The target was the universal stress protein from Candidatus Kryptonia.

Target sequence: MKIKRILLPTDLSTASISAFKYAKSLAEKYGASIYVLHVLENIPPVLAIHALDLTIEKVERNMEENAKAQLEKIVKENLKTKNKVQIFIRKGLVDEEIIKFADEKKVDLIVMGTHGRTGIEYTLLGSIAEKIVRKAKCPVLTVKPEKQS

Starting binder: SEKLRILEAAIKESGINEEQQHIARRLYKVVVKMAKEGGNEEILRELLRELKKYHRKVRAALAAGDKQEAKNAMGNLRVALVRLIRKAAEAMQ

Here is the predicted structure of the unmutated complex.
Amino acid sequence: MKIKRILLPTDLSTASISAFKYAKSLAEKYGASIYVLHVLENIPPVLAIHALDLTIEKVERNMEENAKAQLEKIVKENLKTKNKVQIFIRKGLVDEEIIKFADEKKVDLIVMGTHGRTGIEYTLLGSIAEKIVRKAKCPVLTVKPEKQS
Amino acid sequence: SEKLRILEAAIKESGINEEQQHIARRLYKVVVKMAKEGGNEEILRELLRELKKYHRKVRAALAAGDKQEAKNAMGNLRVALVRLIRKAAEAMQ
């Protein structure tokens, strides 16, 4: 078994960042590249009806710029490695874009947090992570948020 | 109103640029309009919670001397406003 390409999805939350050290460790052990992916949710079309003078395109560009700045900072602070790290931003349904990306890039392993922005501590697996585990064609390593014991 | 007062304070304190301010104000107005049209008090309560949350994050970032993080918090508020618009739209279906 060879792991050359690791996908690390993140919604930019602290909970999702817990997976970064595991992706780093595995990438270093296998000499793998890391693809860091953030998915921007689509702007609801109803905004065009109510937006006054605000266009969907303007909102999308603003959100993309904000996400890119945050993602770059998170990667710099949490993924310090000599291995190749590439950052990607996609737009669409979160679970669908993650699966599509994994297929397109022929990802060998997905490493992701069990919970994200809305992380509910009493659930075992967040709704996005559950969908990825079910739909992915490659192994998925899910990482629980770090908890002091 | 309390919601608008919090939004304007967060905008002022964060130092976001004019385009970002405009987007925040317009998204806020859309959330309020849609929530009131749908009679959705839960969306209005959630809006207040999100405004308070991100205003606190702006102030915490400034207290730490991190002006960029204050602007990031306002970017995350704009994401939250879009999410509330989506929720409001779904509730009207």
């Amino acid at each position: 078994m060879k792991i050359k390409r690791i996908l690390l999805p993140t919604d930019l939350s602290t909970a999702s960042i817990s997976a970064f050290k595991y992706a780093k460790s595995l990438a270093e052990k296998y000499g793998a590249s890391i693809y860091v992916l953030h998915v921007l949710e689509n702007i609801p079309p109803v905004l065009a009806i109510h937006a006054l003078d605000l266009t969907i395109e303007k909102v999308e560009r603003n959100m993309e710029e904000n996400a890119k700045a945050q993602l770059e900072k998170i990667v710099k602070e949490n993924l310090k490695t000599k291995n190749k790290v590439q950052i990607f931003i996609r737009k669409g349904l979160v679970d669908e874009e993650i699966i599509k990306f994994a297929d397109e890039k022929k990802v060998d392993l997905i490493v992701m947090g069990t919970h994200g922005r809305t992380g509910i501590e009493y659930t075992l697996l967040g709704s996005i992570a559950e969908k990825i585990v079910r739909k992915a064609k490659c192994p998925v390593l899910t990482v629980k948020p770090e908890k002091q014991s | 109103s309390e919601k608008l007062r919090i939004l304007e304070a967060a905008i002022k304190e964060s130092g976001i640029n004019e385009e970002q301010q405009h987007i925040a104000r317009r998204l806020y107005k859309v959330v309020v309009k849609m929530a009131k049209e749908g009679g959705n008090e839960e969306i209005l309560r959630e809006l207040l919670r999100e405004l308070k949350k991100y205003h606190r994050k702006v102030r915490a970032a400034l207290a730490a001397g991190d002006k960029q993080e204050a602007k990031n918090a306002m970017g995350n508020l704009r994401v939250a406003l879009v999410r509330l618009i989506r929720k409001a739209a779904e509730a009207m279906q």

All structures and binding effects described here were computed, not measured.

## Round 1: positions 26, 34, 69 and 85

R26N, M34L, E69K and I85F together made the starting design, the first parent sequence, a much poorer predicted binder. Binder R26 and E69 had formed salt bridges with target D53 and K73, while M34 lay against target V46 and H50, and I85 against P44. A lysine at 69 may have repelled K73, but the variant could not be docked reliably and no one swap could be blamed.

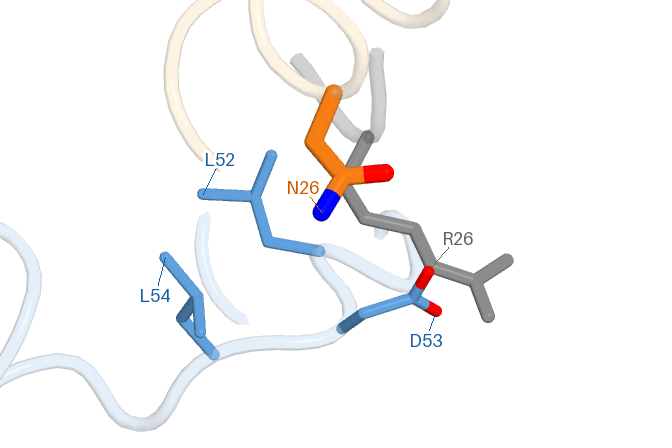
R26N near target L52, D53 and L54, with the old side chain gray, the new one orange and target residues blue. Here and below, any dashes link polar atoms that lie close in one sampled model; a bond that most other predictions lack is treated as absent in the text.

## Round 2: position 86

R86V alone sharply reduced predicted binding. In the binder's fourth helix, the arginine had reached a target loop, pairing with E41, hydrogen-bonding to the N42 backbone and resting on P44. Valine is short and cannot make those polar bonds, which probably explains why no dependable complex emerged.

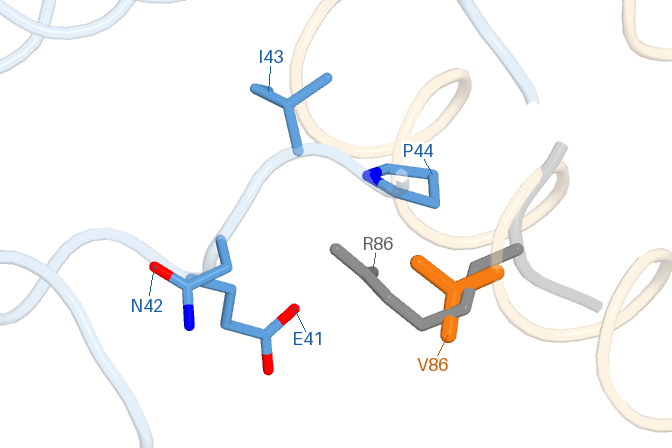
R86V beside target E41, N42, I43 and P44.

## Round 3: positions 23 and 76

I23F with N76L was expected to reduce affinity greatly. Binder I23, in the second helix, had touched target N62, and N76 had hydrogen-bonded to target Q70. Leucine cannot form that bond, and a rigid ring at 23 may have fitted badly, though the binding mode was too uncertain to tell.

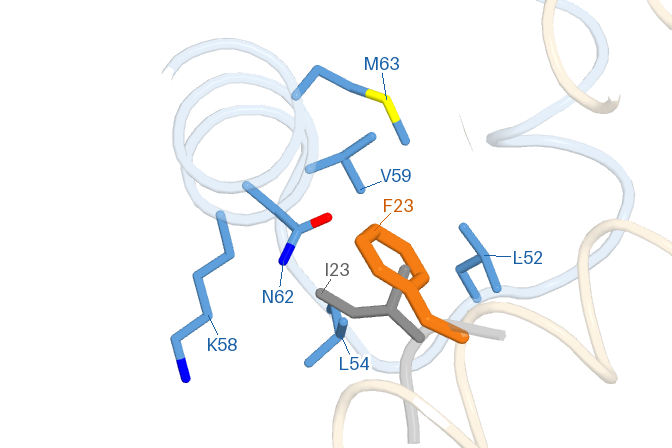
I23F among target L54, K58, V59 and N62.

## Round 4: positions 22, 37, 78 and 85

Predicted binding fell steeply with H22R, E37Y, R78M and I85W. Binder H22 and R78 had hydrogen-bonded to target D53 and N62, and E37 only grazed target H50. Lost bonds or a bulky tryptophan beside target P44 could have contributed, but the new contacts were unresolved.

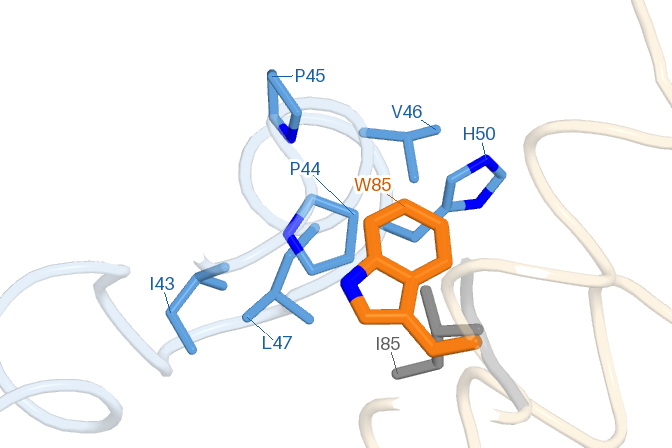
I85W, overlaid on the earlier pose, near target P44, V46 and L47.

## Round 5: positions 26 and 28

R26E and Y28F gave a better predicted binder, which became the parent sequence. Binder position 26 gave up its salt bridge to target D53 but still leaned on L54, while neither aromatic at 28 had steady contact with the target. Binder H22 now packed against D53 and hydrogen-bonded to its backbone. That may have compensated, but the contacts did not fully explain the gain.

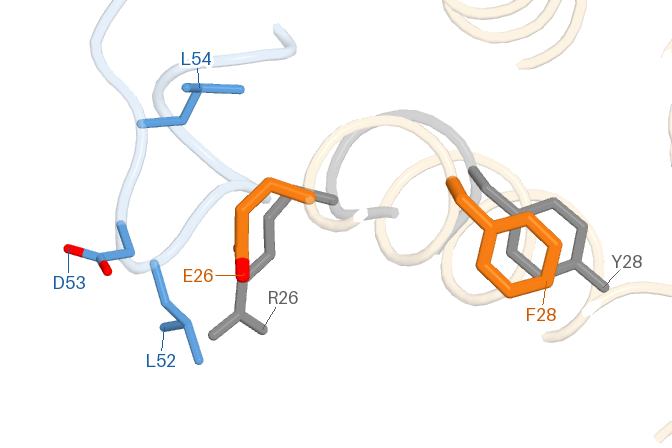
R26E and Y28F, with target L52, D53 and L54.

## Round 6: positions 26, 27, 33 and 37

The combination of E26H, L27M, K33W and E37D was a far poorer predicted binder. Binder E26 had touched target L54, and L27 both L47 and L54, whereas K33 and E37 merely brushed target H50. Disturbed packing between the leucines was one possible cause, though no trustworthy structure showed it.

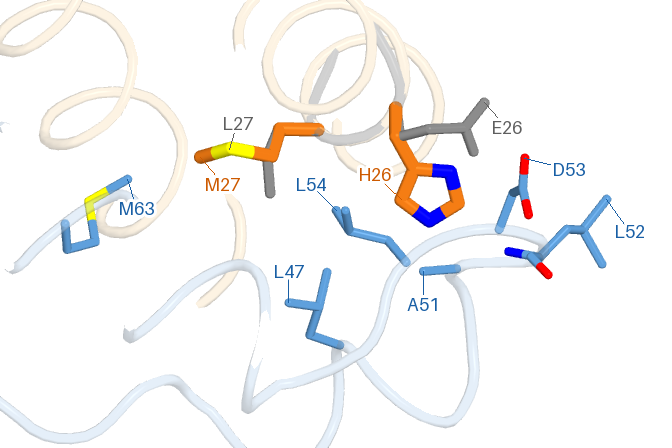
E26H and L27M, overlaid on the earlier pose, near target L47, D53 and L54.

## Round 7: positions 27 and 30

With L27F and V30I, predicted binding was greatly reduced. Binder L27 and V30 had shared a largely hydrophobic target patch made of L47, H50, A51 and L54. Both swaps added bulk, so crowding may be why the variant found no convincing placement.

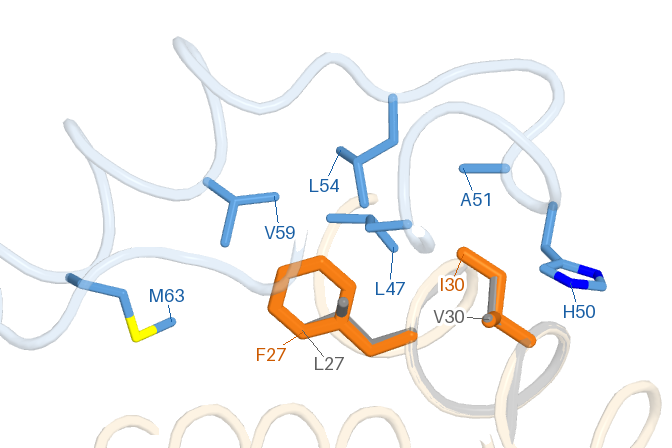
V30I and L27F, overlaid on the earlier pose, against target L47, H50, A51 and L54.

## Round 8: positions 23, 76, 83 and 86

A large loss of affinity was expected from I23L, N76I, R83E and R86E. Binder I23 had lain against target L54 and N62, and R83 beside the like-charged target R117. The swaps also removed the groups with which binder N76 and R86 bonded to target Q70 and N42. The complex was poorly defined, but losing R86 had already proved costly on its own.

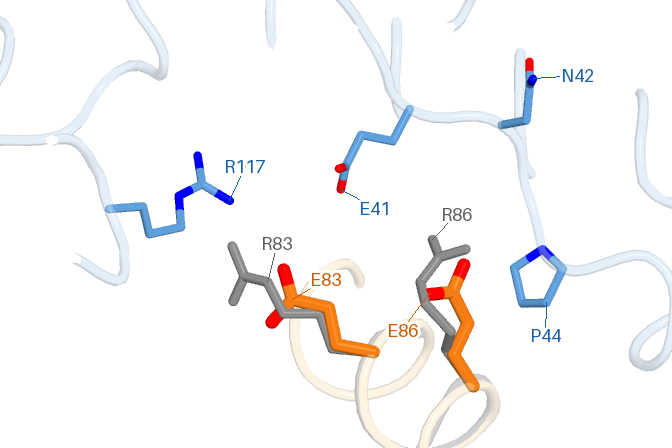
R86E and R83E, overlaid on the earlier pose, near target E41, N42, P44 and R117.

## Round 9: position 72

N72F was expected to enhance affinity, and it joined the parent sequence. The binder's asparagine had touched only target Q70, whereas phenylalanine spread across A69, Q70 and K73 on one target helix. Glutamine and lysine have nonpolar stems, and the ring probably gained by covering these along with the alanine.

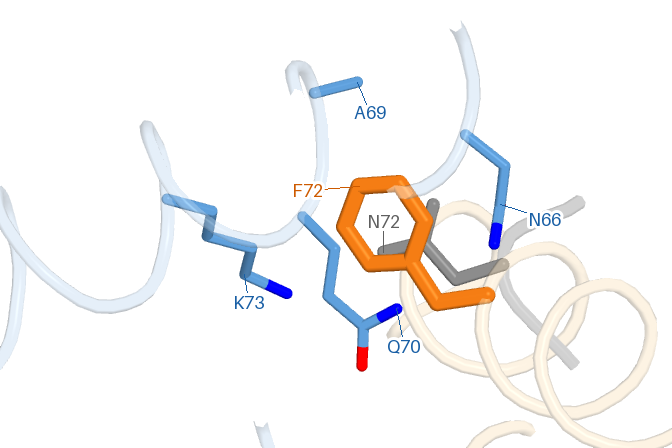
N72F against target A69, Q70 and K73.

## Round 10: positions 20 and 68

Q20L and Q68D produced a much poorer predicted binder. The two binder glutamines had made only glancing contact with target N62 and K73, respectively. The variant had no reliable docked structure, and those faint contacts did not explain so large a drop.

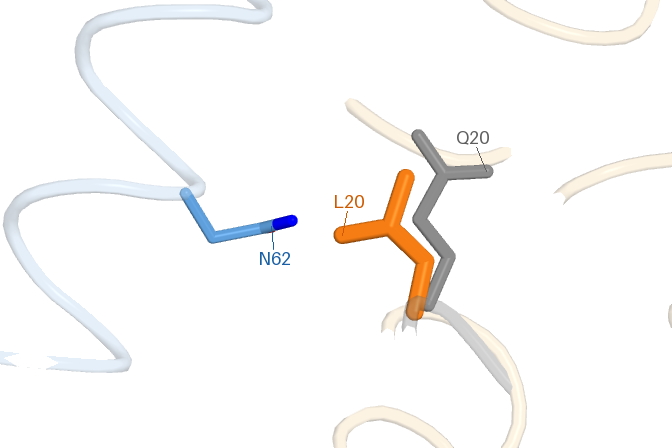
Q20L, overlaid on the earlier pose, near target N62.

## Round 11: positions 22 and 69

H22D with E69D left predicted binding essentially unchanged, and the parent sequence was kept. Binder D22 lost the histidine's hold on target D53, while D69 preserved the salt bridge to target K73. A new bridge between binder E19 and target R61 may have offset the loss.

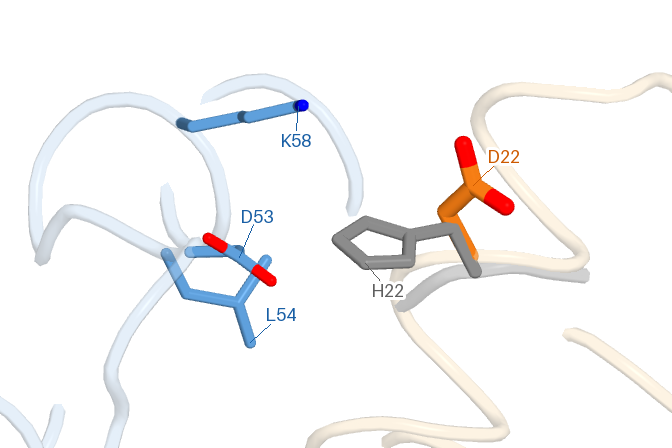
H22D near target D53, L54 and K58.

## Round 12: positions 4, 23, 78 and 92

Predicted binding improved with L4K, I23M, R78I and M92Q, and all four entered the parent sequence. Binder M23 kept the isoleucine's contacts with target L54 and N62 and added K58 and V59. Binder I78 lost the arginine's hydrogen bond to N62, and positions 4 and 92 had no steady target contact before or after.

Elsewhere, binder R83 gained packing with target R117, while binder E19, H22 and V30 each lost an interaction. The flexible methionine's wider reach was a plausible source of the gain, although it was never tested alone.

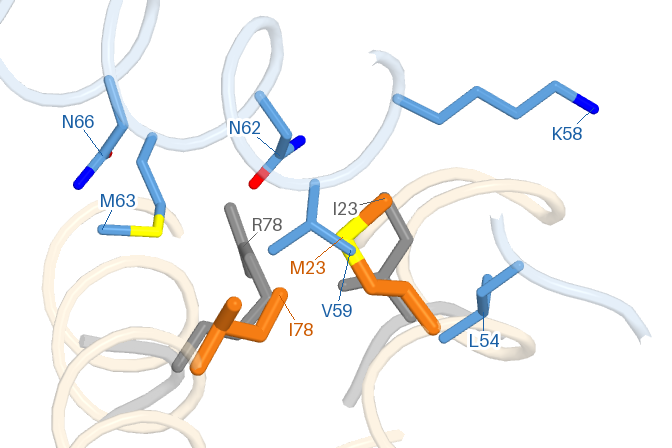
I23M and R78I among target L54, K58, V59, N62 and M63.

## Round 13: positions 23, 26, 72 and 75

M23S, E26A, F72L and G75N were expected to reduce affinity substantially. Binder S23 scarcely reached target L54 and V59, L72 retained only target Q70, and binder D66 lost its salt bridge to target K73. Binder A26 still touched L54, N75 gained a hydrogen bond to target N66, and H22 and V30 recovered their earlier interactions. These gains apparently could not repay the losses around 23 and 72.

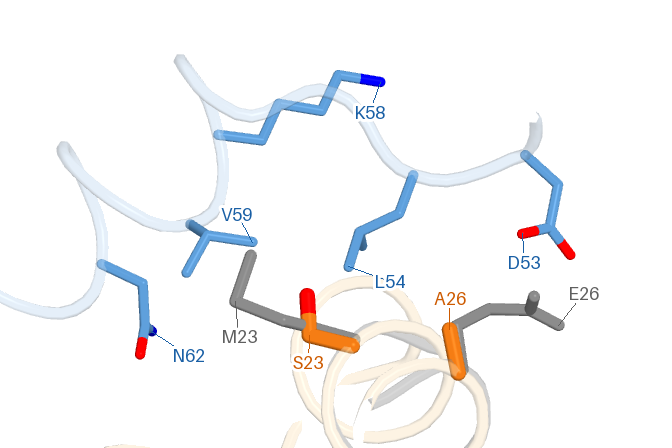
M23S and E26A near target D53, L54, K58, V59 and N62.

## Round 14: positions 83 and 85

R83E plus I85Y made a far poorer predicted binder. Binder R83 had bridged to target E41 while lying against R117; the glutamate paired with R117 instead. Binder Y85 extended from target P44 to V46 and L47, hydrogen-bonding to the L47 backbone. However, binder M34 lost target V46 and binder V82 lost P44, suggesting that the new contacts came at the expense of the existing fit.

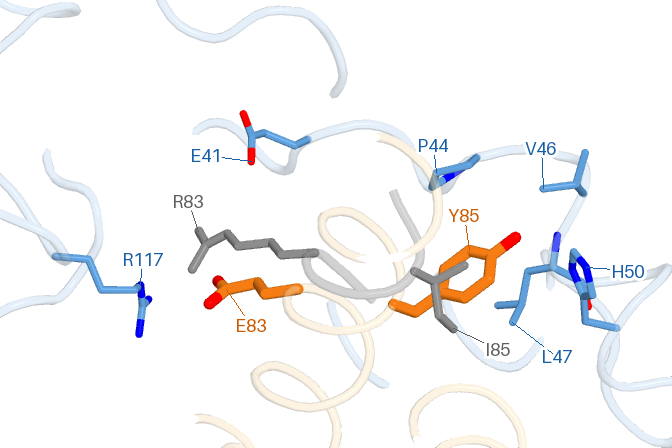
I85Y and R83E with target E41, P44, V46, L47 and R117.

## Round 15: positions 23 and 83

Predicted binding dropped heavily with M23A and R83I. Alanine was presumably too short to cover the target surface from L54 to N62 as binder M23 had, and isoleucine at 83 could not pair with target E41. With the arrangement of the chains uncertain, either could have mattered.

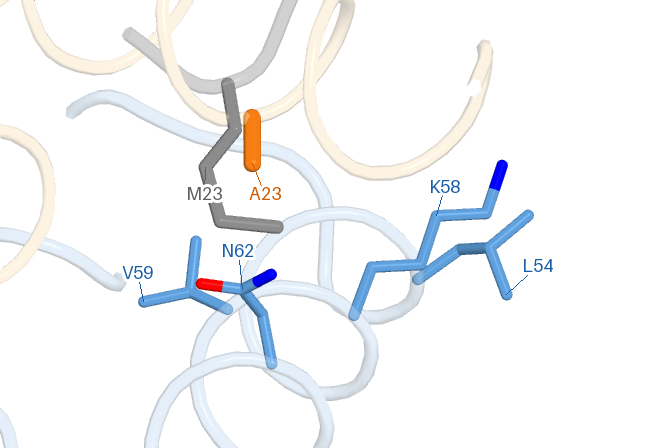
M23A facing target L54, K58, V59 and N62.

## Round 16: positions 23, 33, 75 and 86

M23K, K33R, G75E and R86S yielded a much poorer predicted binder. Binder K33 and G75 had only skimmed target H50 and N66. Lysine at 23 would bring a positive charge near target K58, and serine at 86 would hardly reach target E41 and N42. Both were plausible liabilities, though no firm binding geometry emerged.

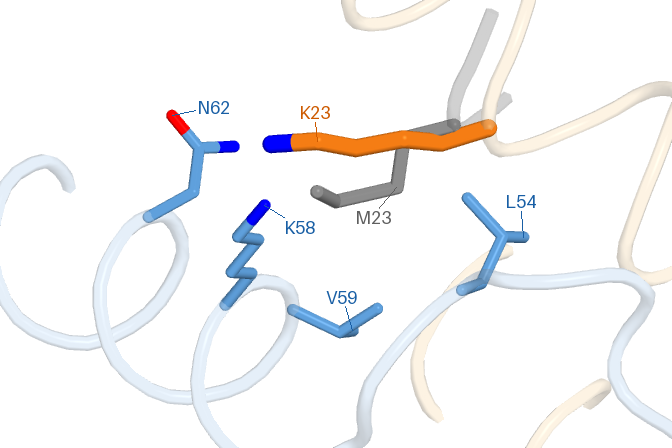
M23K near target L54, K58, V59 and N62.

## The resulting design

The best design came from round 12 and carried L4K, I23M, R26E, Y28F, N72F, R78I and M92Q. It was a far better predicted binder than the start, with a confidently modelled interface.

Final binder: SEKKRILEAAIKESGINEEQQHMARELFKVVVKMAKEGGNEEILRELLRELKKYHRKVRAALAAGDKQEAKFAMGNLIVALVRLIRKAAEAQQ

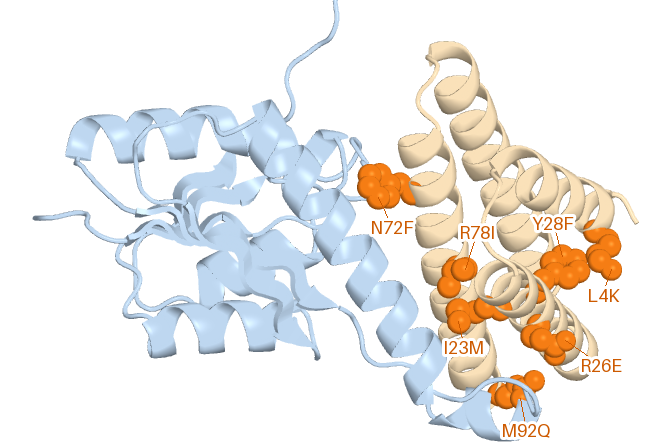
The final complex, with the target pale blue, the binder pale orange and side chains that differ from the start as orange spheres.

## What the target wanted

Single swaps gave the clearest evidence. The predictions favored arginine at binder position 86, reaching target E41, N42 and P44, and phenylalanine at 72, covering target A69, Q70 and K73.

Combined swaps more tentatively favored a long, flexible, nonpolar methionine at binder position 23 and moderately sized hydrophobic residues at 27, 30 and 85, facing the target surface from P44 to L54. Binder M34, V79 and V82 completed that packing. Polar support came from binder N76 bonding to target Q70, R83 pairing with E41, and acidic residues at 66 and 69 pairing with K73. The starting arginines at binder positions 26 and 78 were dispensable.

The predictions argued most directly against giving up binder R86. Small or charged residues at 23, extra bulk at 27 and 30, and aromatics at 85 were also disfavored, though each was tried only alongside other swaps.